# Reading an antibody interface through its substitutions

The target is an arginyl tRNA synthetase N-terminal domain-containing protein from Altarchaeum, possibly just one domain of it.

Target sequence: MQELRNLTKMLSNIKTRILSELRKFDKNASCEFSEHCDFTSTLAFKLAKKQNKNPANIAEEIVHKISYDLKDAVKVKAVNGYLNFYLTDKFYSEILPEIPDFKFEKQEKII

The binder is an antibody Fv, and its starting sequence is: VH: QVQLVQSGAEVKKPGASVKVSCKAFGYTFTDNSLHWVRQAPGQGLEWVGWISPIRGRKNYAQKFQGRVTMTRDTSISTAYMELSRLRSDDTAVYYCARLQPDLYVLDIWGQGTMVTVSS VL: DIQMTQSPSSVSASVGDRVTIACRASESDRFLFNWYQQRPGKAPQLLIYAAYMLQSGVPSRFSGSGSGTDFTLTINSLQPEDFATYYCQQKQNFTITFGGGTKLEIK

Folding the sequences together gives this model.
């Protein structure tokens, strides 16, 4: 159970880092777990609607602005207006070096 | 050309199990999770769960936890949903549907499989 | 737990009418919110994604709007092919919830 508690804390901490970057654009920005990637955010759709702009273009701009600050732990991609976040192998190897399959199982159960 | 083809209708007694298949055509089966959604006669859509074909990861709606098992065979591009300890209120059309991850939508649906549970 | 309240459960309308269908979700403004159309005897088909984005091939008479917990689908000049059942759908983390559906019937 210590390993699960550690993973839960790690995921909470990294989610907080992601949110802090997103909230530079909107105080109420959010992200959530996804079956396709580790986290996803619809922030770009929200901003695009307010600005009457293309959500895909807004998403690419956000990726460009936040990628540097997240690069060691999180890769971010714009996909059709969604912001998709992927925890890196460096993130897992530094904290959970033995368990690639463990990350998939524990990630799916942590909300 | 992309399509999901499901197994045929089933009639079961209460307490039995049913296993519905869903075969994918026209796309790379391992690229997309498959969701199962059911619809009782005259009722709305009810989400059952999903399976990811590449590693077999899955998530079930709380209502079905302990009664549903989702599996797949990647060599024949086929997913399965097995529902055990059937009750009459499990009578429904069961759909498989592909998640399009670029849009987070269920974009391609199978034709549905009617499962009738009656004594 | 996401709770989805869709209203009305049915509506009768004539060709050319404007119809609005509502969904209330228990969770806030996430834009992981979709609309599906289901014709009798058919599987559902995607209509709108991200609350307001029309799927390819969907006529412009369809529109989606909303944020926070309140979402609407509007059809601005009903055509005969629009008489179907409509479902809202929300995704939160790994779970999906559908609204109860709205059956649109010809008056």
């Amino acid at each position: 159970m210590q390993e699960l508690r550690n993973l839960t804390k790690m995921l909470s901490n990294i989610k907080t880092r992601i949110l802090s970057e997103l909230r530079k654009f909107d105080k109420n920005a959010s992200c959530e777990f996804s079956e396709h990637c580790d986290f996803t955010s619809t922030l770009a759709f929200k901003l695009a609607k307010k600005q009457n702009k293309n959500p895909a273009n807004i998403a690419e701009e956000i990726v460009h602005k936040i990628s540097y600050d997240l690069k060691d732990a999180v890769k971010v991609k714009a996909v059709n207006g969604y912001l998709n976040f992927y925890l890196t192998d460096k993130f897992y190897s530094e904290i959970l070096p033995e368990i690639p399959d463990f990350k998939f199982e524990k990630q799916e159960k942590i909300i | 050309q992309v399509q999901l083809v499901q197994s045929g209708a089933e009639v079961k007694k209460p307490g039995a199990s049913v296993k519905v298949s869903c075969k994918a055509f026209g796309y790379t089966f391992t690229d997309n999770s498959l969701h199962w959604v059911r619809q009782a006669p005259g009722q709305g859509l009810e989400w059952v769960g999903w399976i990811s074909p590449i590693r077999g990861r899955k998530n079930y709606a709380q209502k079905f936890q302990g009664r549903v098992t989702m599996t797949r065979d990647t060599s024949i591009s086929t997913a399965y949903m097995e529902l055990s300890r059937l009750r009459s209120d499990d009578t429904a059309v069961y759909y498989c549907a592909r998640l399009q991850p670029d849009l987070y939508v269920l974009d391609i649906w199978g034709q549905g499989t009617m499962v009738t549970v009656s004594s | 737990d996401i709770q989805m309240t869709q209203s009305p459960s049915s509506v009768s309308a004539s060709v050319g009418d404007r119809v609005t269908i509502a969904c209330r979700a228990s969770e806030s403004d996430r834009f992981l919110f979709n609309w599906y159309q289901q014709r009798p005897g058919k599987a559902p088909q995607l209509l709108i994604y991200a609350a307001y984005m029309l799927q390819s091939g969907v006529p412009s008479r369809f529109s989606g709007s909303g944020s926070g917990t309140d979402f609407t689908l509007t059809i601005n000049s009903l055509q005969p092919e629009d008489f179907a059942t409509y479902y809202c759908q929300q995704k939160q983390n790994f779970t999906i919830t559908f609204g109860g559906g709205t059956k649109l019937e010809i008056k």

The site on the target includes a loop from Glu32 to His36, strand residues Thr40, Tyr82 and Asn84, nearby Thr42, and helical patches around Phe45 and Phe104. Binder residues carry the label VH or VL, and numbering is sequential along each chain.

All structures and binding outcomes here are computed predictions, not measurements. Each trial is compared with the template, the best design up to that point.

## Trial 1: VL p.Leu32Phe

Problem: With VL p.Leu32Phe, is binding to the target tightened or loosened?

Solution: Tightened, by the look of the prediction. In CDR-L1, leucine rests against target Glu32, Thr42 and Tyr82. Phenylalanine keeps these neighbours and also reaches Thr40, so the larger ring probably fills the space better. The substitution joins the template.

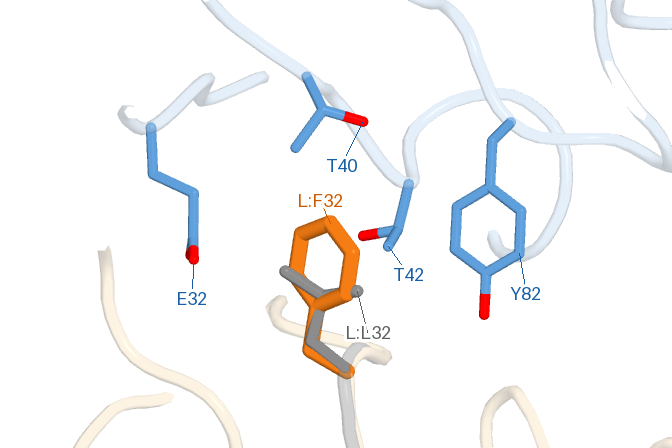
VL p.Leu32Phe, with the old side chain gray, the new one orange, and target Glu32, Thr40, Thr42 and Tyr82 blue. Each close-up shows one of several predicted models, with close polar atoms joined by dashes; the discussion ignores those that don't recur across predictions.

## Trial 2: VH p.Ser33Ile

Problem: May I ask whether VH p.Ser33Ile reduces the binder's hold on the target?

Solution: Yes, the predicted hold is greatly reduced. This CDR-H1 serine hydrogen-bonds to target Glu35 and His36, whereas the variant cannot be placed reliably. Isoleucine has no hydroxyl and may be too bulky for this polar spot. Serine stays.

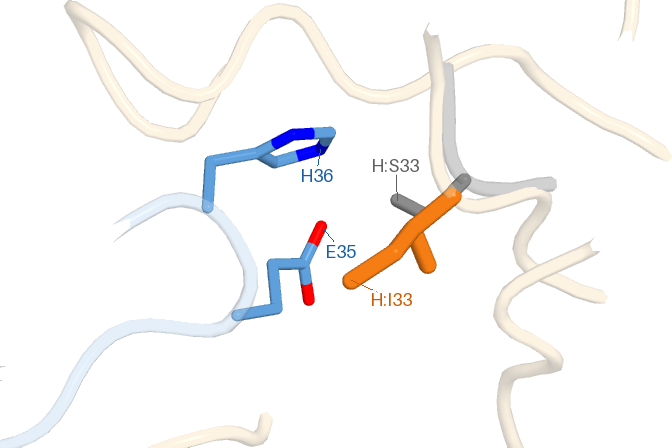
VH p.Ser33Ile laid onto the template's pose, beside target Glu35 and His36.

## Trial 3: VL p.Phe31Arg

Problem: True or false: VL p.Phe31Arg makes the antibody a weaker binder.

Solution: True, it is predicted to be far weaker. The CDR-L1 phenylalanine lies against target Thr42, Phe45 and Lys46, and with arginine no dependable complex emerges. Trading an aromatic ring for a positive charge beside a lysine is plausibly unfavourable. The template is unchanged.

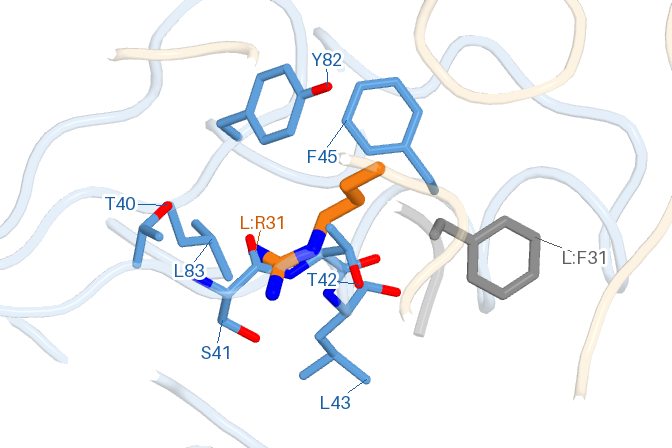
VL p.Phe31Arg on the template's pose, with target residues including Thr42, Phe45 and Tyr82.

## Trial 4: VL p.Asp29Gln

Problem: Assess whether VL p.Asp29Gln damages binding to the target.

Solution: It does; modelled binding suffers badly. The CDR-L1 aspartate forms a salt bridge with target Lys46. Neutral glutamine cannot supply that charge pairing, which may be why the variant's placement becomes uncertain. Aspartate is retained.

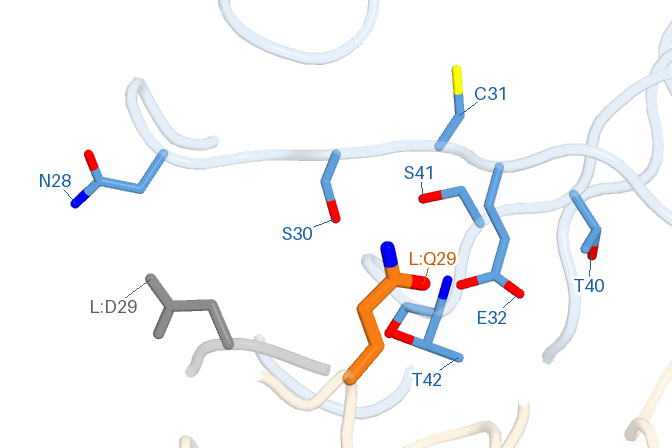
VL p.Asp29Gln on the template's pose, near target Asn28, Ser30, Glu32 and Thr42.

## Trial 5: VL p.Tyr52Met

Problem: How would you characterise the impact of VL p.Tyr52Met on the bound state?

Solution: The computed bound state is strongly destabilised. This CDR-L2 tyrosine hydrogen-bonds to the backbone of target Phe45 and leans on Phe45 and Lys49. The methionine variant gives no trustworthy pose, presumably for want of the ring, the hydroxyl or both. Tyrosine stays.

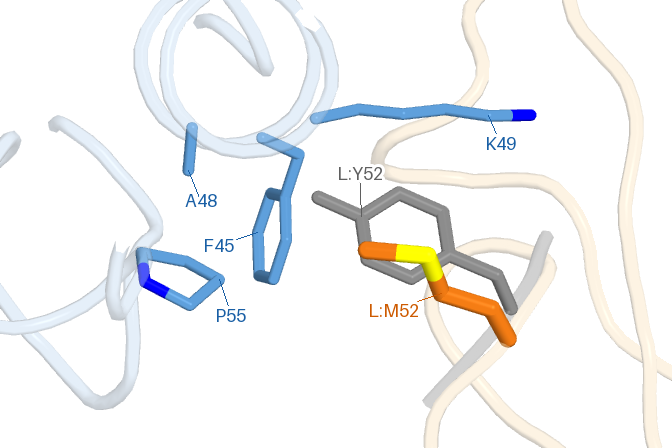
VL p.Tyr52Met on the template's pose, with target Phe45, Ala48, Lys49 and Pro55.

## Trial 6: VL p.Arg30Ser

Problem: Does VL p.Arg30Ser tighten or loosen binding?

Solution: It tightens it, according to the prediction. The CDR-L1 arginine makes a salt bridge with target Glu32, while serine only grazes Glu32 and Thr42. These contacts do not explain the gain, though a small side chain may let the loop settle more comfortably. Serine enters the template.

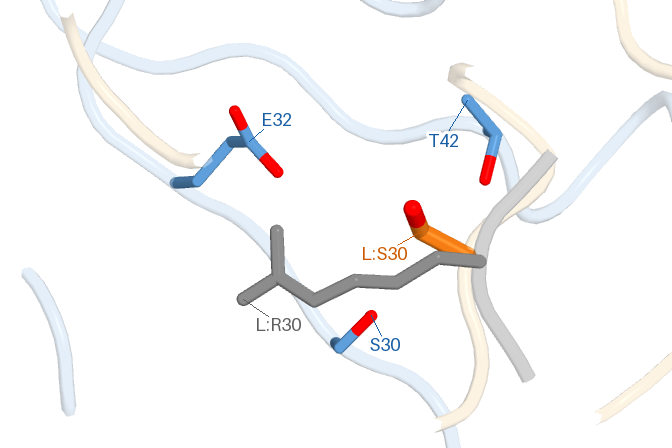
VL p.Arg30Ser beside target Ser30, Glu32 and Thr42.

## Trial 7: VL p.Phe32Val

Problem: If you don't mind the question, does VL p.Phe32Val reduce the hold on the target?

Solution: Yes, the expected hold drops sharply. Of phenylalanine's target partners, Glu32, Thr40, Thr42 and Tyr82, valine keeps only Tyr82. Neighbouring VL Phe31 also loses its packing and backbone hydrogen bond with target Thr42, and VL Phe94 leaves target Ile111. Phenylalanine outranks both leucine and valine, suggesting that this position rewards a broad side chain. It remains.

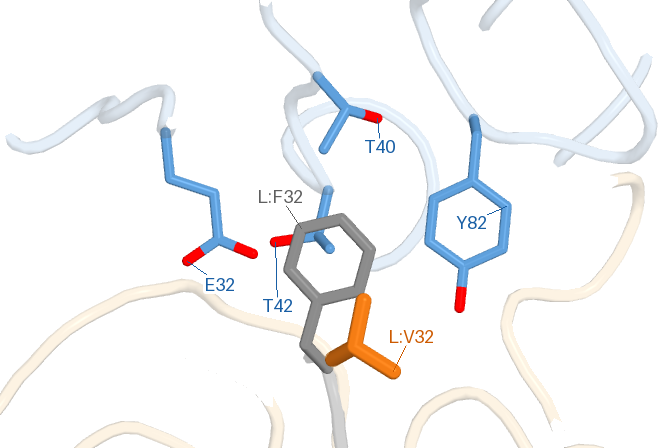
VL p.Phe32Val with target Glu32, Thr40, Thr42 and Tyr82.

## Trial 8: VH p.Arg55Pro

Problem: True or false: VH p.Arg55Pro weakens binding.

Solution: False; predicted binding barely shifts. At this CDR-H2 position, arginine and proline both lie against target Phe104, so the positive charge seems dispensable. Elsewhere, VH Tyr104 loses a hydrogen bond to target Ser34. With no clear gain, the template keeps arginine.

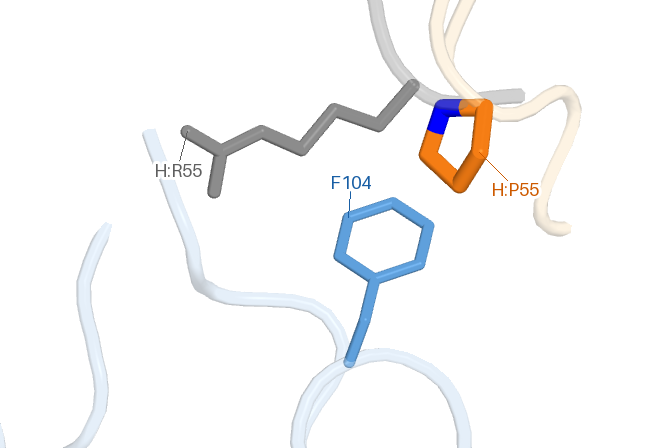
VH p.Arg55Pro beside target Phe104.

## Trial 9: VL p.Asn93Ile

Problem: Assess whether VL p.Asn93Ile harms binding.

Solution: It does; computed binding suffers severely. This CDR-L3 asparagine hydrogen-bonds through its backbone to target Glu32, and it both touches target Phe33 and bonds to that residue's backbone. With isoleucine, the complex cannot be modelled with confidence. Loss of the side-chain amide is a likely cause, and asparagine stays.

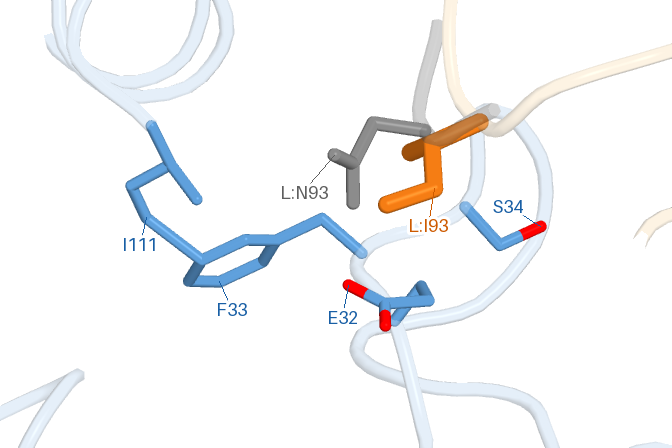
VL p.Asn93Ile on the template's pose, with target Glu32, Phe33, Ser34 and Ile111.

## Trial 10: VL p.Ile96Trp

Problem: What is the impact of VL p.Ile96Trp on the bound state?

Solution: The modelled bound state is stabilised. The CDR-L3 isoleucine has no consistent target contact, but tryptophan, with its indole NH, hydrogen-bonds to target Glu35. VH Ser33 and VH His35 gain packing against the same glutamate, and VH Tyr104 gains a hydrogen bond to target Thr40. A more complete enclosure of Glu35 probably helps. Tryptophan is carried forward.

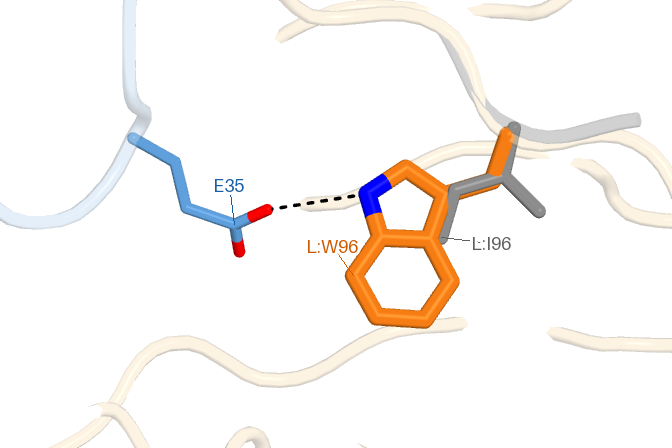
VL p.Ile96Trp beside target Glu35.

## Trial 11: VH p.Gly56Ile

Problem: With VH p.Gly56Ile, is binding tightened or loosened?

Solution: Seemingly neither, in the prediction. Neither residue at this CDR-H2 position makes lasting contact with the target, which may explain the tolerance, although adjacent VH Arg55 loses touch with target Phe104. The template keeps glycine.

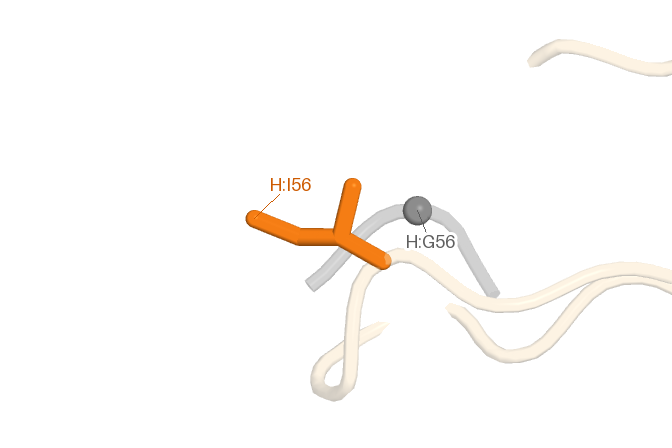
VH p.Gly56Ile, with the template laid onto the variant's pose and no target residue close enough to draw.

## Trial 12: VL p.Phe31Tyr

Problem: Might I ask whether VL p.Phe31Tyr reduces the hold on the target?

Solution: No, the predicted hold is essentially unaffected. Tyrosine preserves the backbone hydrogen bond to target Thr42 and the packing with Thr42, Phae45 and Lys46. Contact with target Lys49 disappears, as does that between VH Arg55 and target Phe104. Set beside the arginine variant, this suggests that the aromatic ring is what matters. Phenylalanine stays.

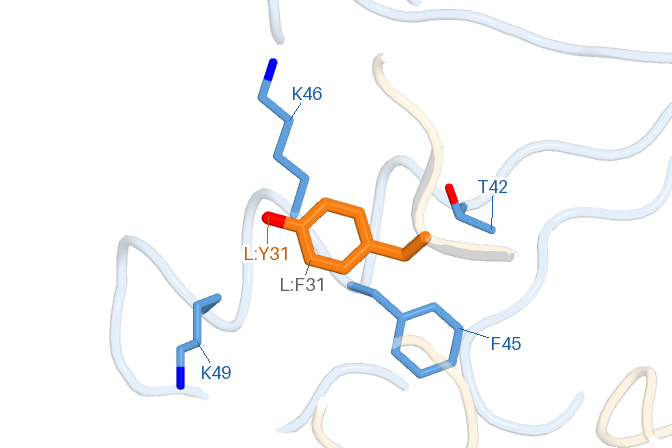
VL p.Phe31Tyr with target Thr42, Phe45, Lys46 and Lys49.

## Trial 13: VH p.Tyr104Trp

Problem: True or false: VH p.Tyr104Trp makes a weaker binder.

Solution: True, it is expected to be much weaker. The CDR-H3 tyrosine hydrogen-bonds to target Ser34, Thr40 and Asn84 and nestles against Ser34, Thr40 and Tyr82. Tryptophan drops the Ser34 bond but adds contact with target His36 and Cys37.

The effects spread. VH Ser33 loses its bond to target Glu35, and VH Arg55 and Arg57 leave target Phe104, while new contacts form with target Leu4 and Glu32. The larger ring appears to fit at the expense of the surrounding interface, and it is not adopted.

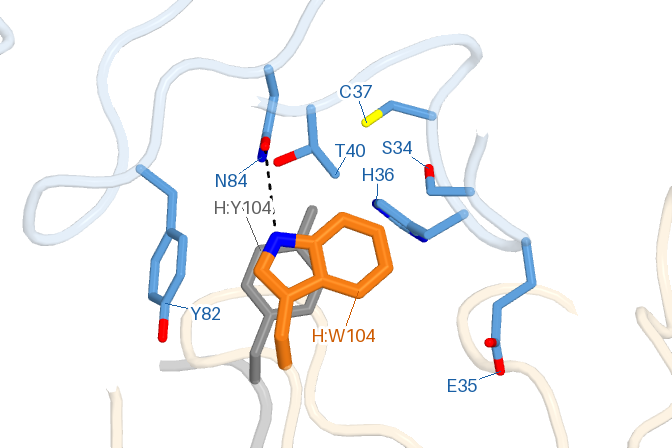
VH p.Tyr104Trp among target Ser34, Glu35, His36, Cys37, Thr40, Tyr82 and Asn84.

## Trial 14: VH p.Ser33His

Problem: Assess whether VH p.Ser33His damages binding.

Solution: It does; predicted binding suffers greatly. Like serine, histidine touches and hydrogen-bonds to target Glu35, and it even adds a bond to that residue's backbone. VH His35, however, loses its packing there. The contacts hardly explain so large a drop, but together with the isoleucine result they suggest limited room. Serine remains.

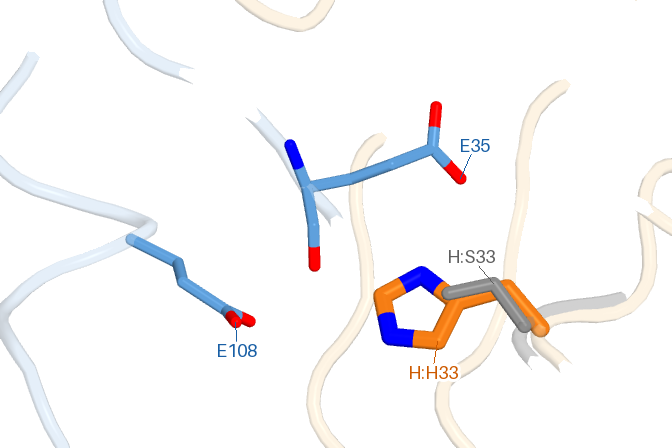
VH p.Ser33His with target Glu35 and Glu108.

## Trial 15: VH p.Tyr104Thr

Problem: How would you describe the effect of VH p.Tyr104Thr on the bound state?

Solution: The computed bound state is destabilised. Threonine gives up tyrosine's hydrogen bonds and merely brushes target His36 and Tyr82. VH Pro101 gains a backbone bond to target His36, while VL Phe94 loses contact with target Glu35. The penalty is milder than with tryptophan, so underfilling this space may cost less than overfilling it. Tyrosine stays.

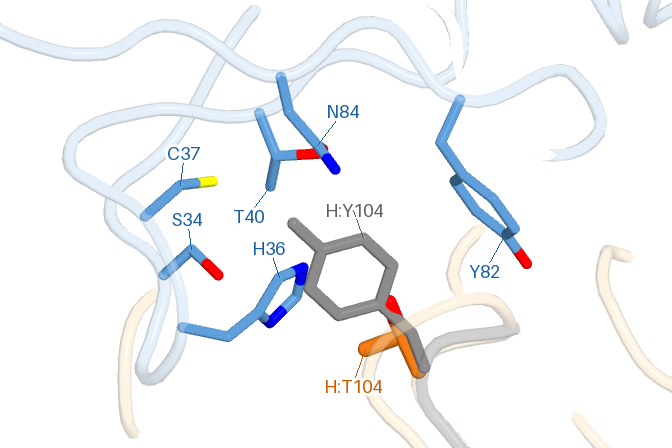
VH p.Tyr104Thr among target Ser34, His36, Cys37, Thr40, Tyr82 and Asn84.

## Trial 16: VH p.Arg55Gln

Problem: Is binding tightened or loosened by VH p.Arg55Gln?

Solution: Loosened a great deal, by the look of the model. The binder adopts a different pose, with glutamine against target Pro100 where arginine meets Phe104. Since proline is tolerated here, lost charge alone is an unlikely explanation, and the cause remains unclear. Arginine is retained.

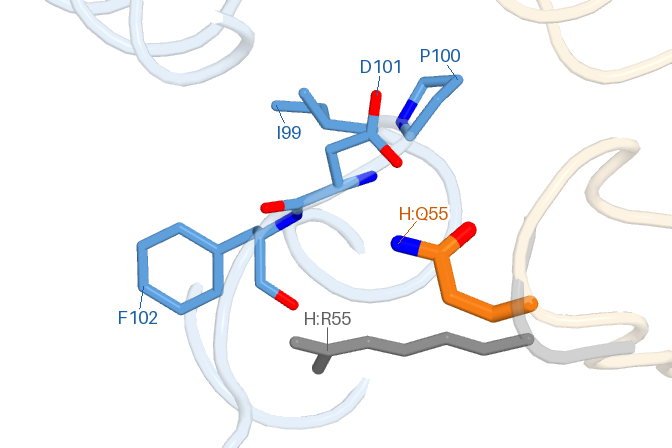
VH p.Arg55Gln, with the template laid onto the variant's pose, near target Ile99, Pro100, Asp101 and Phe102.

## Trial 17: VL p.Ser30Thr

Problem: Forgive my asking, but does VL p.Ser30Thr reduce the hold on the target?

Solution: Yes, the predicted hold is much reduced. Serine skims target Ser30, Glu32 and Thr42, whereas threonine has no stable contact. Backbone hydrogen bonds from VL Phe31 to target Thr42 and from VH Leu103 to target Tyr82 vanish, although other contacts form, including a bond between VL Asp29 and target Thr42. The branched side chain may reshape CDR-L1 and shift how the binder sits. Serine stays.

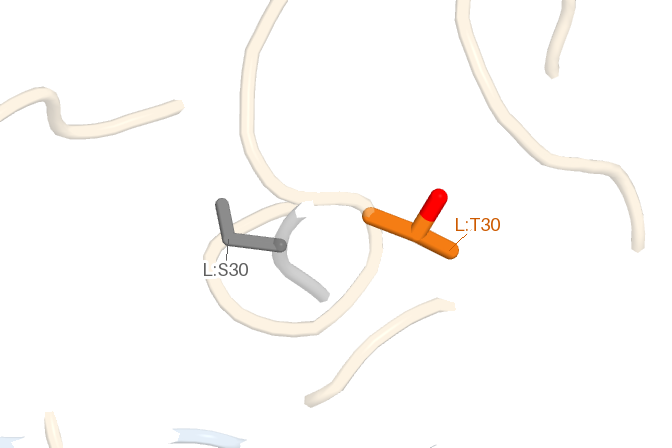
VL p.Ser30Thr, with the template laid onto the variant's pose and no target residue near enough to show.

## What this target wants from a binder

The best design carries VL p.Arg30Ser + p.Leu32Phe + p.Ile96Trp. It is predicted to bind far better than the starting design, and its interface is modelled with confidence.

Final sequence: VH: QVQLVQSGAEVKKPGASVKVSCKAFGYTFTDNSLHWVRQAPGQGLEWVGWISPIRGRKNYAQKFQGRVTMTRDTSISTAYMELSRLRSDDTAVYYCARLQPDLYVLDIWGQGTMVTVSS VL: DIQMTQSPSSVSASVGDRVTIACRASESDSFFFNWYQQRPGKAPQLLIYAAYMLQSGVPSRFSGSGSGTDFTLTINSLQPEDFATYYCQQKQNFTWTFGGGTKLEIK

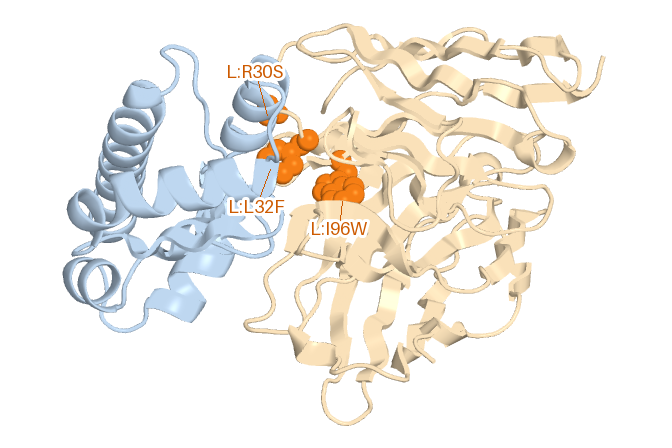
The whole final complex, with the target pale blue, the binder pale orange and the side chains that differ from the start as orange spheres.

Around target Glu35, the predictions favor a close-fitting set of hydrogen-bond donors: a small serine at VH 33 and tryptophan at VL 96, alongside VH His35. On the same target loop, they favor asparagine at VL 93 to meet the backbone of Phe33.

Aromatic side chains carry much of the remaining interface. Over target Thr40 and Tyr82, the preferred residues are VL Phe32 and VH Tyr104. Against the target's Phe45 helix, they are VL Tyr52 and either phenylalanine or tyrosine at VL 31, with VL Asp29 supplying a negative charge for target Lys46. VL 30 does best as a small, unbranched serine, despite its minimal contact.

The predictions argue against added bulk at VH 33, a larger or much smaller residue at VH 104, replacing the VL rings at 31, 32 and 52 with non-aromatic side chains, and neutralising VL 29. CDR-H2 tolerates proline at VH 55 or isoleucine at VH 56, but not glutamine at VH 55. Above all, they favor judging a substitution by the whole interface, since a residue can gain contacts while the design as a whole ranks lower.